Side-chain replacements in a nanobody against a head-to-tail stopper protein

The target is the head-to-tail stopper from Micrococcales: MSDELADFYVHTVTVETHQGTNGYGADVLEAPHILTPPDTGCFVERKRRLVRDKAGEQVVSETTVYTYRDAEPLFTVDSVVTIDGVASRVLTVAVSDSGGLELPDHIAVYLT

The starting nanobody, numbered sequentially rather than by an antibody scheme, is: QVQLQESGGGLVQPGGSLRLSCAASGSIYSINTMGWYRQTPGNQRELVATILSDGHINYADSLKGRFTISRENAENTVYLQMNSLKPEDTAIYYCKYAALLTMNDVLSYWGQGTQVTVSS

Computed backbone of the complex, before any changes:
Amino acid sequence: MSDELADFYVHTVTVETHQGTNGYGADVLEAPHILTPPDTGCFVERKRRLVRDKAGEQVVSETTVYTYRDAEPLFTVDSVVTIDGVASRVLTVAVSDSGGLELPDHIAVYLT
Amino acid sequence: QVQLQESGGGLVQPGGSLRLSCAASGSIYSINTMGWYRQTPGNQRELVATILSDGHINYADSLKGRFTISRENAENTVYLQMNSLKPEDTAIYYCKYAALLTMNDVLSYWGQGTQVTVSS
């Protein structure tokens, strides 16, 4: 079952992981990491959803990136995710557990 | 239920070309992939190429440039053009149709397989 979602992970995104702010209040981002098929692809869904941001406020997410559980450390809140040249920020990440019987674990990365 | 009809295999000399086709019928789902995996005796099936219903394509890295996948959405038919064939491409090629119902619910259907043999 580990490969069932892999058929759908055909999209490419670039993530610049947010590491915090420097002493001048500017965001500190890691160098770009590319998630791309066949090894590290993702599924991009363009769907508006209400999610809660880091402050607990309801906000609208415009785009969701689904990918491997192992990629979770790349997608910290406020990380910059670029899809087809358009940059968005990570609002929150949800971990999905399949219950151990069907499909491999994945994450849902909710973007602005 | 989805049914798959495969065609196009056979015997070819090194450097030659073949074109595989696979037509899906039955209960077609809006988010789906179609494509091919191949298998040699004693080994697991390996990715050749897949194409999502939105047109995005995934190739095995080693096959880029030699194999081209294309899709005719009106007929739910996918084609694999295989050029510059090598003896190591000899395998059974299986058409696969996979439907994404939810991120926790995927349906997969496999064709019966088509033998491709590349031999001098």
């Amino acid at each position: 079952m580990s490969d069932e979602l892999a058929d759908f992970y055909v999209h490419t995104v670039t993530v610049e992981t947010h590491q915090g702010t420097n002493g001048y209040g500017a965001d500190v981002l890691e160098a770009p990491h590319i998630l791309t098929p066949p090894d590290t692809g993702c599924f991009v869904e363009r769907k508006r959803r209400l999610v809660r941001d880091k402050a607990g406020e309801q906000v609208v997410s415009e785009t969701t990136v689904y990918t491997y559980r192992d990629a979770e450390p790349l997608f910290t809140v406020d990380s910059v995710v670029t899809i087809d040249g358009v940059a968005s920020r990570v609002l929150t990440v949800a971990v999905s557990d399949s219950g151990g019987l069907e499909l491999p674990d994945h994450i849902a990365v909710y973007l602005t | 239920q989805v049914q798959l009809q495969e065609s196009g295999g056979g015997l070819v000399q090194p450097g030659g070309s073949l074109r595989l086709s696979c037509a899906a019928s039955g209960s077609i789902y809006s988010i789906n992939t179609m494509g091919w995996y191949r298998q040699t005796p004693g080994n697991q099936r390996e990715l050749v190429a897949t194409i999502l219903s939105d047109g995005h394509i995934n190739y095995a890295d080693s096959l880029k440039g030699r194999f081209t996948i294309s899709r005719e959405n009106a007929e739910n038919t996918v084609y694999l053009q295989m050029n510059s064939l090598k003896p190591e491409d000899t395998a059974i090629y299986y058409c696969k149709y996979a439907a994404l119902l939810t991120m926790n619910d995927v349906l997969s259907y496999w064709g019966q397989g088509t033998q491709v043999t590349v031999s001098s």

All structures here are predicted, and every effect on binding is inferred from those models rather than measured.

The first candidate is L52Y+N58R, both in CDR2. In the starting design, which serves as the initial template, L52 packs against target F8 and V10, while N58 only grazes V10, P37 and P38. Computed binding is essentially unchanged, and the template stays. Y52 lies against target V10, H11 and F43 but leaves F8. R58 forms a salt bridge with target D7 and hydrogen bonds to the backbone of A6 and P38. Gains and losses may cancel, though the effects of the two replacements cannot be separated.

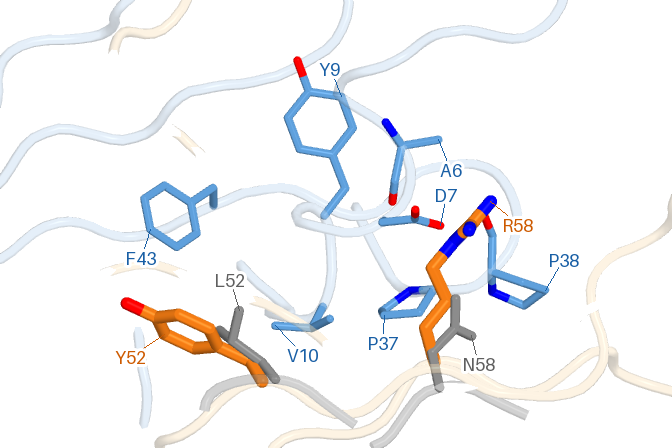
L52Y+N58R near target A6, D7, V10, P38 and F43, with old side chains in gray, new ones in orange and target residues in blue. The close-ups each come from a single predicted structure, whose polar contacts are dashed; the description keeps to bonds found in a majority of the models.

N104P+V106L alters CDR3, where N104 brushes target S96 and H106, and V106 rests on target F8. The pair is predicted to weaken binding and is dropped. P104 meets target L5 and H106, and L106 reaches E4 and L5 as well as F8, while the binder's M103 trades H106 for F43. The added packing does not account for the decline, and either replacement could be responsible.

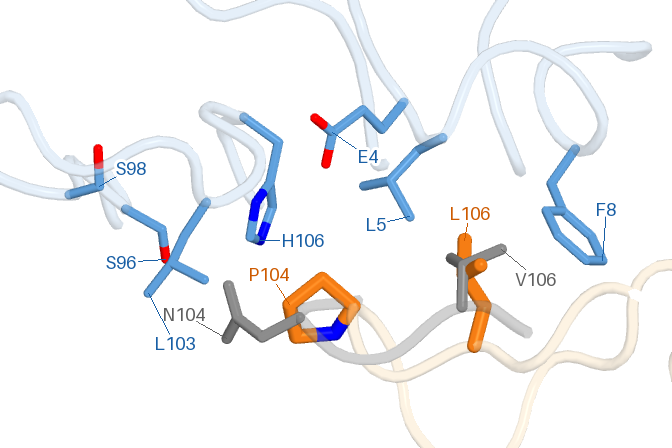
N104P+V106L beside target E4, L5, F8, S96 and H106.

In CDR1, T33I replaces a threonine that touches target D7 and F8. Predicted binding stays about level, so threonine is retained. I33 contacts only F8, and the binder's framework residue Y37 loses its hydrogen bond to D7. A more hydrophobic neighbor for the F8 ring may offset what is lost at the aspartate.

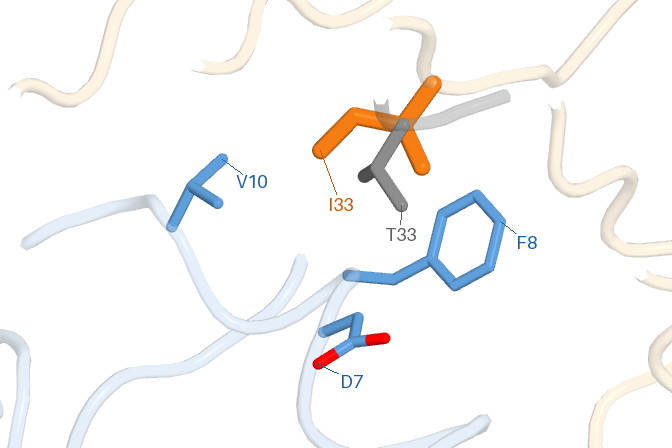
T33I with target D7, F8 and V10.

D54Y changes the CDR2 aspartate that hydrogen bonds to target H11. Computed binding goes down sharply, and the candidate is discarded. The model finds no reliable placement for the nanobody, so new contacts cannot be read. A short carboxylate is a natural partner for histidine, and a bulky phenol probably cannot reproduce that geometry.

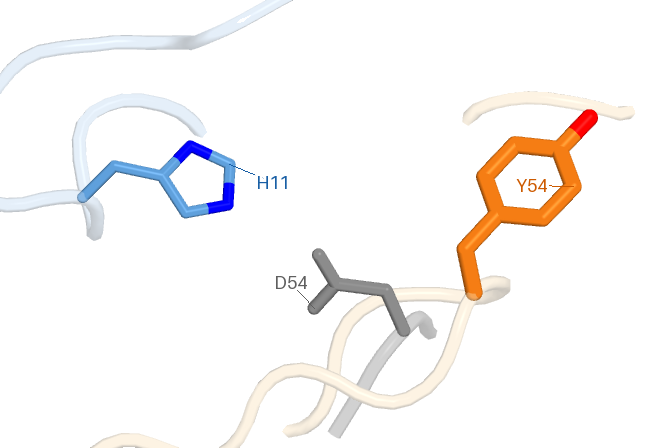
D54Y next to target H11.

Next comes L100F in CDR3, where leucine lies against target F8 and F43. This candidate is predicted to bind more tightly and becomes the template. F100 keeps both contacts and extends to target L5, E45 and Y66. Nearby, the binder's M103 gives up L5 and gains S96 and A108. The broad, flat ring probably fills this largely aromatic patch more completely than leucine does.

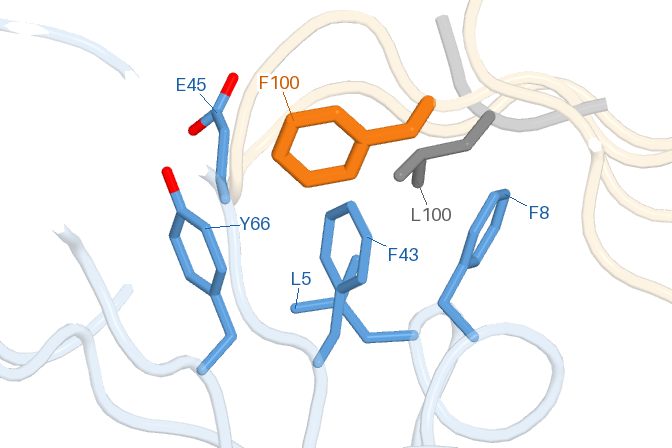
L100F among target L5, F8, F43, E45 and Y66.

K96N acts at the base of CDR3, on a lysine that packs against target D7 and forms a salt bridge with it. The replacement is expected to hurt badly, and lysine stays. No dependable binding arrangement emerges. Asparagine is shorter and uncharged, which suggests that the interface relies on a positive charge reaching D7.

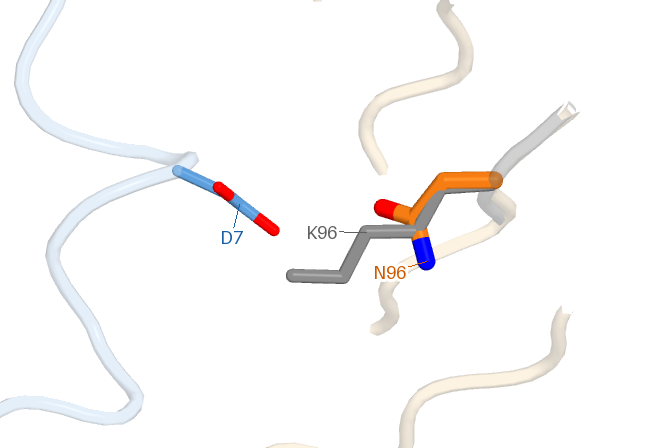
K96N and target D7, with the variant overlaid on the template's pose.

I57L+A98S pairs a CDR2 position that has no persistent target contact with a CDR3 alanine that touches target F8. Computed binding goes up, and both replacements enter the template. L57 also makes no lasting contact, whereas S98 stays on F8 and adds a hydrogen bond to target D7. The binder's S108 gains a hydrogen bond to E4, although F100 loses touch with E45. A small hydroxyl beside D7 is a plausible source of the gain, but neither replacement is tested alone.

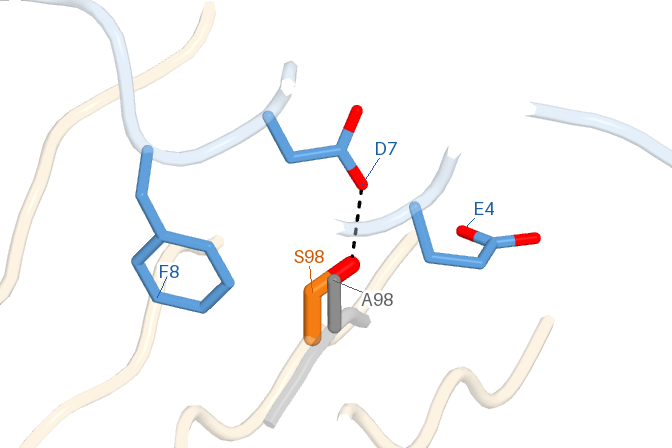
A98S beside target E4, D7 and F8.

D105Y replaces a CDR3 aspartate that has no consistent partner on the target. The prediction for binding hardly moves, and the template is left as it is. Tyrosine finds no partner either. With neither side chain engaging the target, even this large change in size and charge seems to matter little.

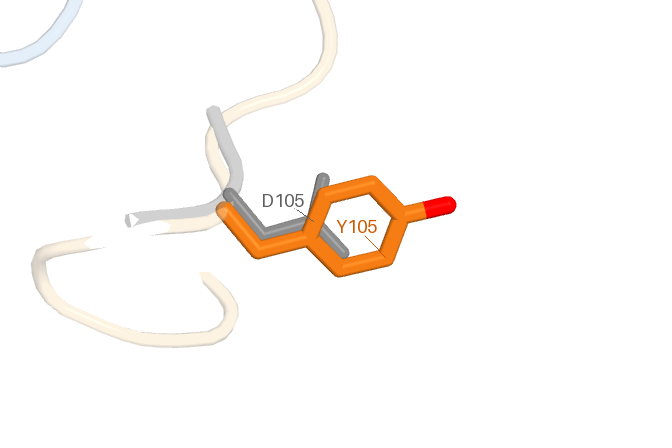
D105Y, with no target residue near enough to be drawn.

A99V+M103W enlarges two CDR3 residues. A99 only skims target F8, while M103 lies across target Y66, S96, H106, I107 and A108. The candidate is predicted to bind more weakly and is set aside. V99 remains marginal at F8, and W103 keeps the methionine's partners while adding A94 and V95. The wider contact does not explain the result. A rigid indole might fit less comfortably than flexible methionine, or the branched valine might disturb the loop.

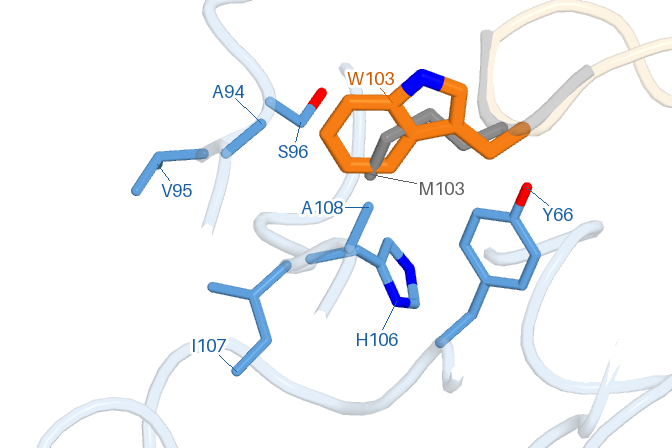
M103W against target Y66, A94, V95, S96, H106, I107 and A108.

V106I adds a single carbon to a CDR3 valine that now packs against target E4, L5 and F8. Computed binding goes down, so valine remains. I106 touches the same residues. The binder's M103 loses target I107 but gains a backbone hydrogen bond to H106, and N58 and K96 pick up packing on P38 and D7, respectively. These shifts offer no clear cause, though the space may simply suit the smaller side chain.

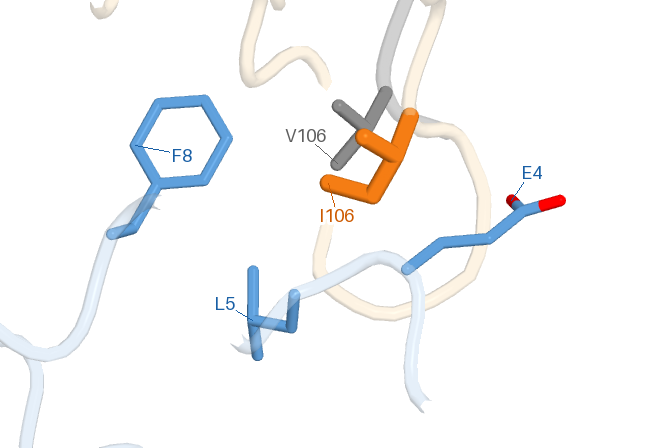
V106I with target E4, L5 and F8.

V106Y puts an aromatic ring at the same position, in place of the valine against target E4, L5 and F8. A large loss of binding is predicted, and the candidate is rejected. The nanobody can no longer be positioned with confidence. Together with the isoleucine result, this suggests that there is little spare room here.

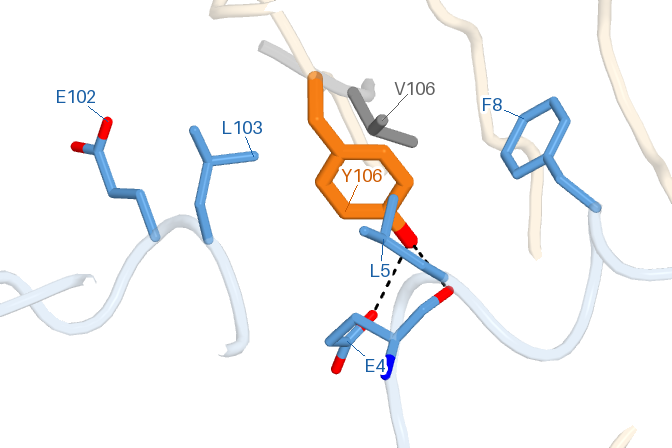
V106Y near target E4, L5, F8, E102 and L103.

L52F+D54T changes CDR2, where L52 now contacts target F8, V10, H11 and F43, and D54 hydrogen bonds to H11. The pair is predicted to weaken binding severely and is not kept. The modelled complex is too uncertain to interpret. Since the earlier candidate with an aromatic residue at 52 held level, loss of the aspartate is the likelier cause. That candidate also carried N58R, however, so F52 cannot be cleared.

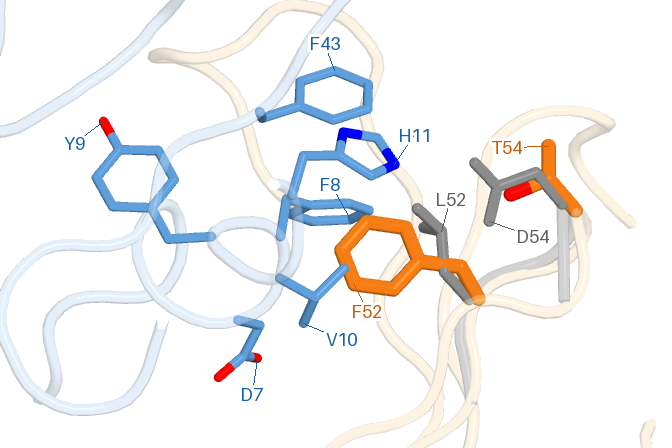
L52F+D54T overlaid on the template's pose, near target F8, V10, H11 and F43.

S98R replaces the CDR3 serine that hydrogen bonds to target D7 and touches F8. Computed binding falls steeply, and serine is retained. R98 does make a salt bridge with D7 and a hydrogen bond to the backbone of E4, and it still touches F8. However, the binder's V106 loses target E4 and L5, and S108 loses its bond to E4. The long side chain appears to push its neighbors off the target, at a cost that the new salt bridge does not repay.

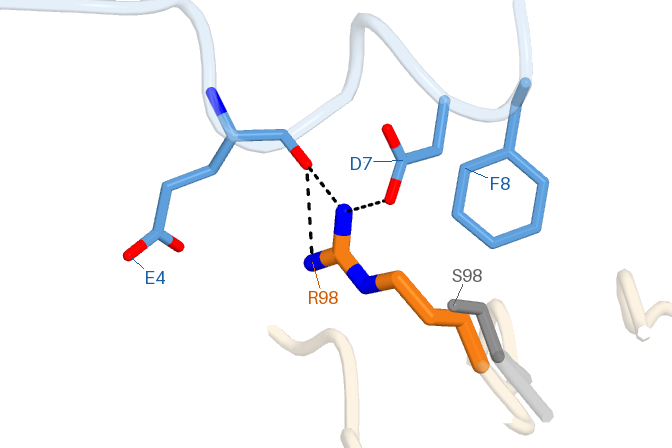
S98R with target E4, D7 and F8.

K96R keeps the positive charge of the CDR3 lysine, which in the current template forms salt bridges with both target E4 and D7. The replacement is expected to hurt, and it is not adopted. R96 pairs only with D7. Among other shifts, V106 loses target L5, S108 loses E4, and framework D61 comes close to the like-charged target D39. Charge alone seems insufficient, and lysine's compact amino group probably fits these acidic residues better than a broad guanidinium.

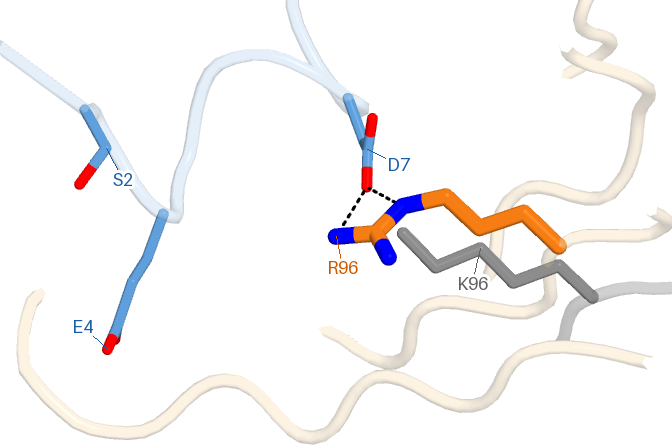
K96R near target S2, E4 and D7.

L52S substitutes a small polar residue for the CDR2 leucine that covers target F8, V10, H11 and F43. The candidate is predicted to bind far more weakly, so leucine stays. No trustworthy complex is obtained. Serine presumably leaves this mostly hydrophobic surface uncovered, implying that position 52 needs nonpolar bulk.

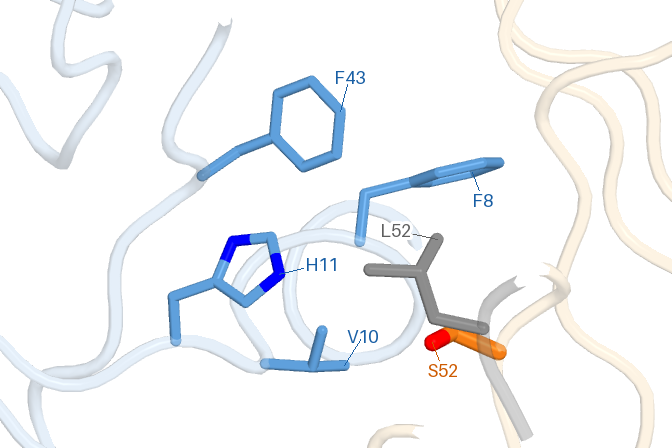
L52S beside target F8, V10, H11 and F43.

F100I exchanges the CDR3 ring that lies against target L5, F8, F43 and Y66 for a branched aliphatic side chain. Computed binding goes down by a wide margin, and the template keeps phenylalanine. I100 reaches only F8, and the binder's M103 moves onto L5 while losing S96, I107 and A108. Hydrophobicity alone is apparently not enough. The ring seems both to span the patch and to hold M103 in place.

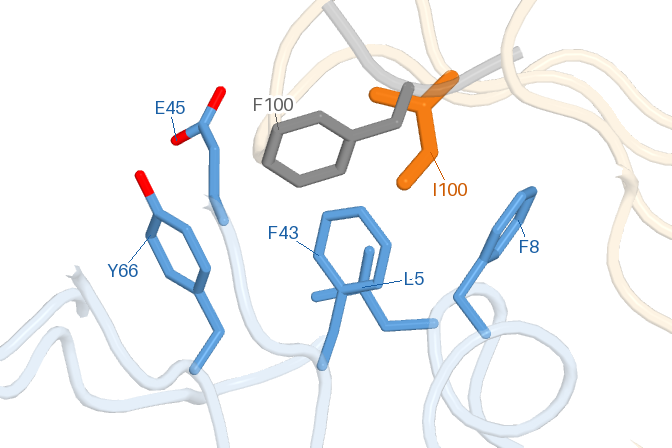
F100I among target L5, F8, F43, E45 and Y66.

V106P places proline where the CDR3 valine meets target E4, L5 and F8. This is expected to hurt greatly, and it is not carried forward. The model fails to settle on a credible pose. Proline is close to valine in size, but it restricts the backbone and lacks an amide hydrogen, so it may distort the loop.

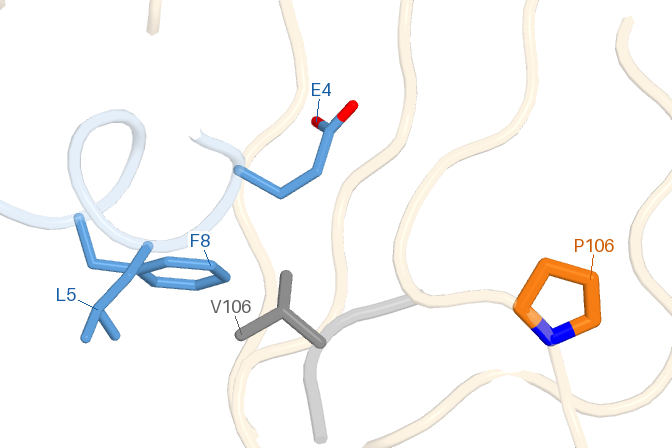
V106P overlaid on the template's pose, with target E4, L5 and F8.

N58K lengthens a CDR2 residue that currently packs against target V10. The replacement is predicted to strengthen binding, giving a new template. K58 keeps V10, adds P37, and hydrogen bonds to the target backbone at A6 and Y9. The binder's T33 and Y37 gain packing on D7, although S108 loses its bond to E4 and D61 approaches the like-charged D39. Lysine's hydrocarbon stem suits valine and proline, and its amino group probably reaches carbonyls too distant for asparagine. Arginine also reached the backbone, without a net predicted gain, but it was tried only alongside L52Y.

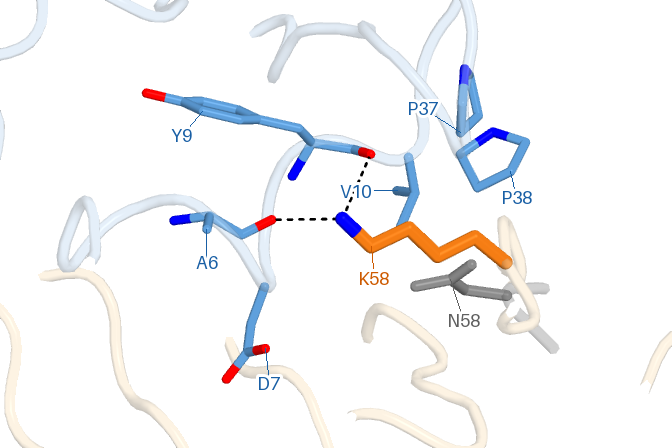
N58K with target A6, D7, Y9, V10, P37 and P38.

D54R reverses the charge of the CDR2 aspartate that hydrogen bonds to target H11. Computed binding goes down, and aspartate is kept. R54 makes no stable contact with the target. In CDR3, M103 gains target V95, and N104 trades a hydrogen bond to S96 for packing on D97. Losing the bond to H11 is the simplest explanation, consistent with the predicted decline in every candidate that removes D54.

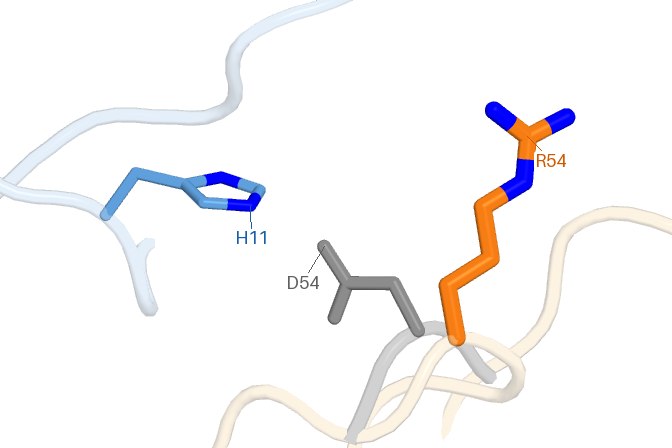
D54R beside target H11.

The best design overall carries I57L+N58K+A98S+L100F. Its modelled interface is confident, and it is predicted to bind far more tightly than the starting nanobody.

Its sequence is: QVQLQESGGGLVQPGGSLRLSCAASGSIYSINTMGWYRQTPGNQRELVATILSDGHLKYADSLKGRFTISRENAENTVYLQMNSLKPEDTAIYYCKYSAFLTMNDVLSYWGQGTQVTVSS

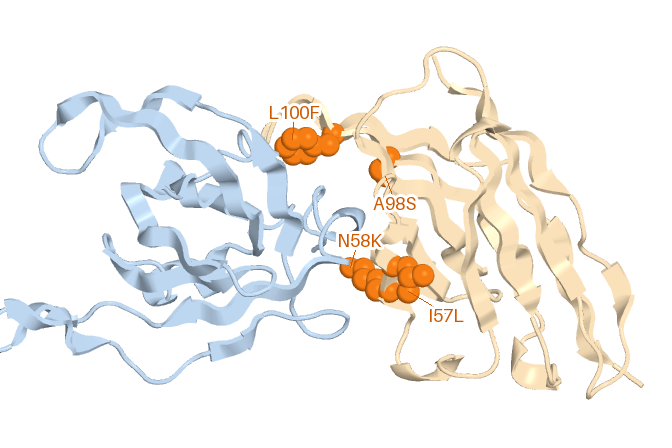
The final complex, with the target in pale blue, the binder in pale orange and the side chains that differ from the start as orange spheres.

For this target, the predictions favor a binder that surrounds the helical residues D7 and F8 and covers the neighboring strands. The hydrophobic surface formed by target L5, F8, V10, F43 and Y66 is best served by phenylalanine at binder position 100 and a sizable nonpolar residue such as leucine at 52. Valine is preferred at 106, against target E4 and L5, and methionine is worth keeping at 103, on the strands around target Y66 and H106.

The favored polar residues are lysine at 96 for the salt bridge to target D7, a small residue such as serine at 98 beside it, aspartate at 54 for target H11, and lysine at 58 for the backbone of A6 and Y9. Binder positions 33 and 105 tolerate the replacements tried, without predicted benefit. The models argue against removing D54, shrinking residue 52 or 100, exchanging K96 even for arginine, putting a long side chain at 98, and placing a larger residue or proline at 106. Added contacts appear to help only when the neighboring residues keep their fit.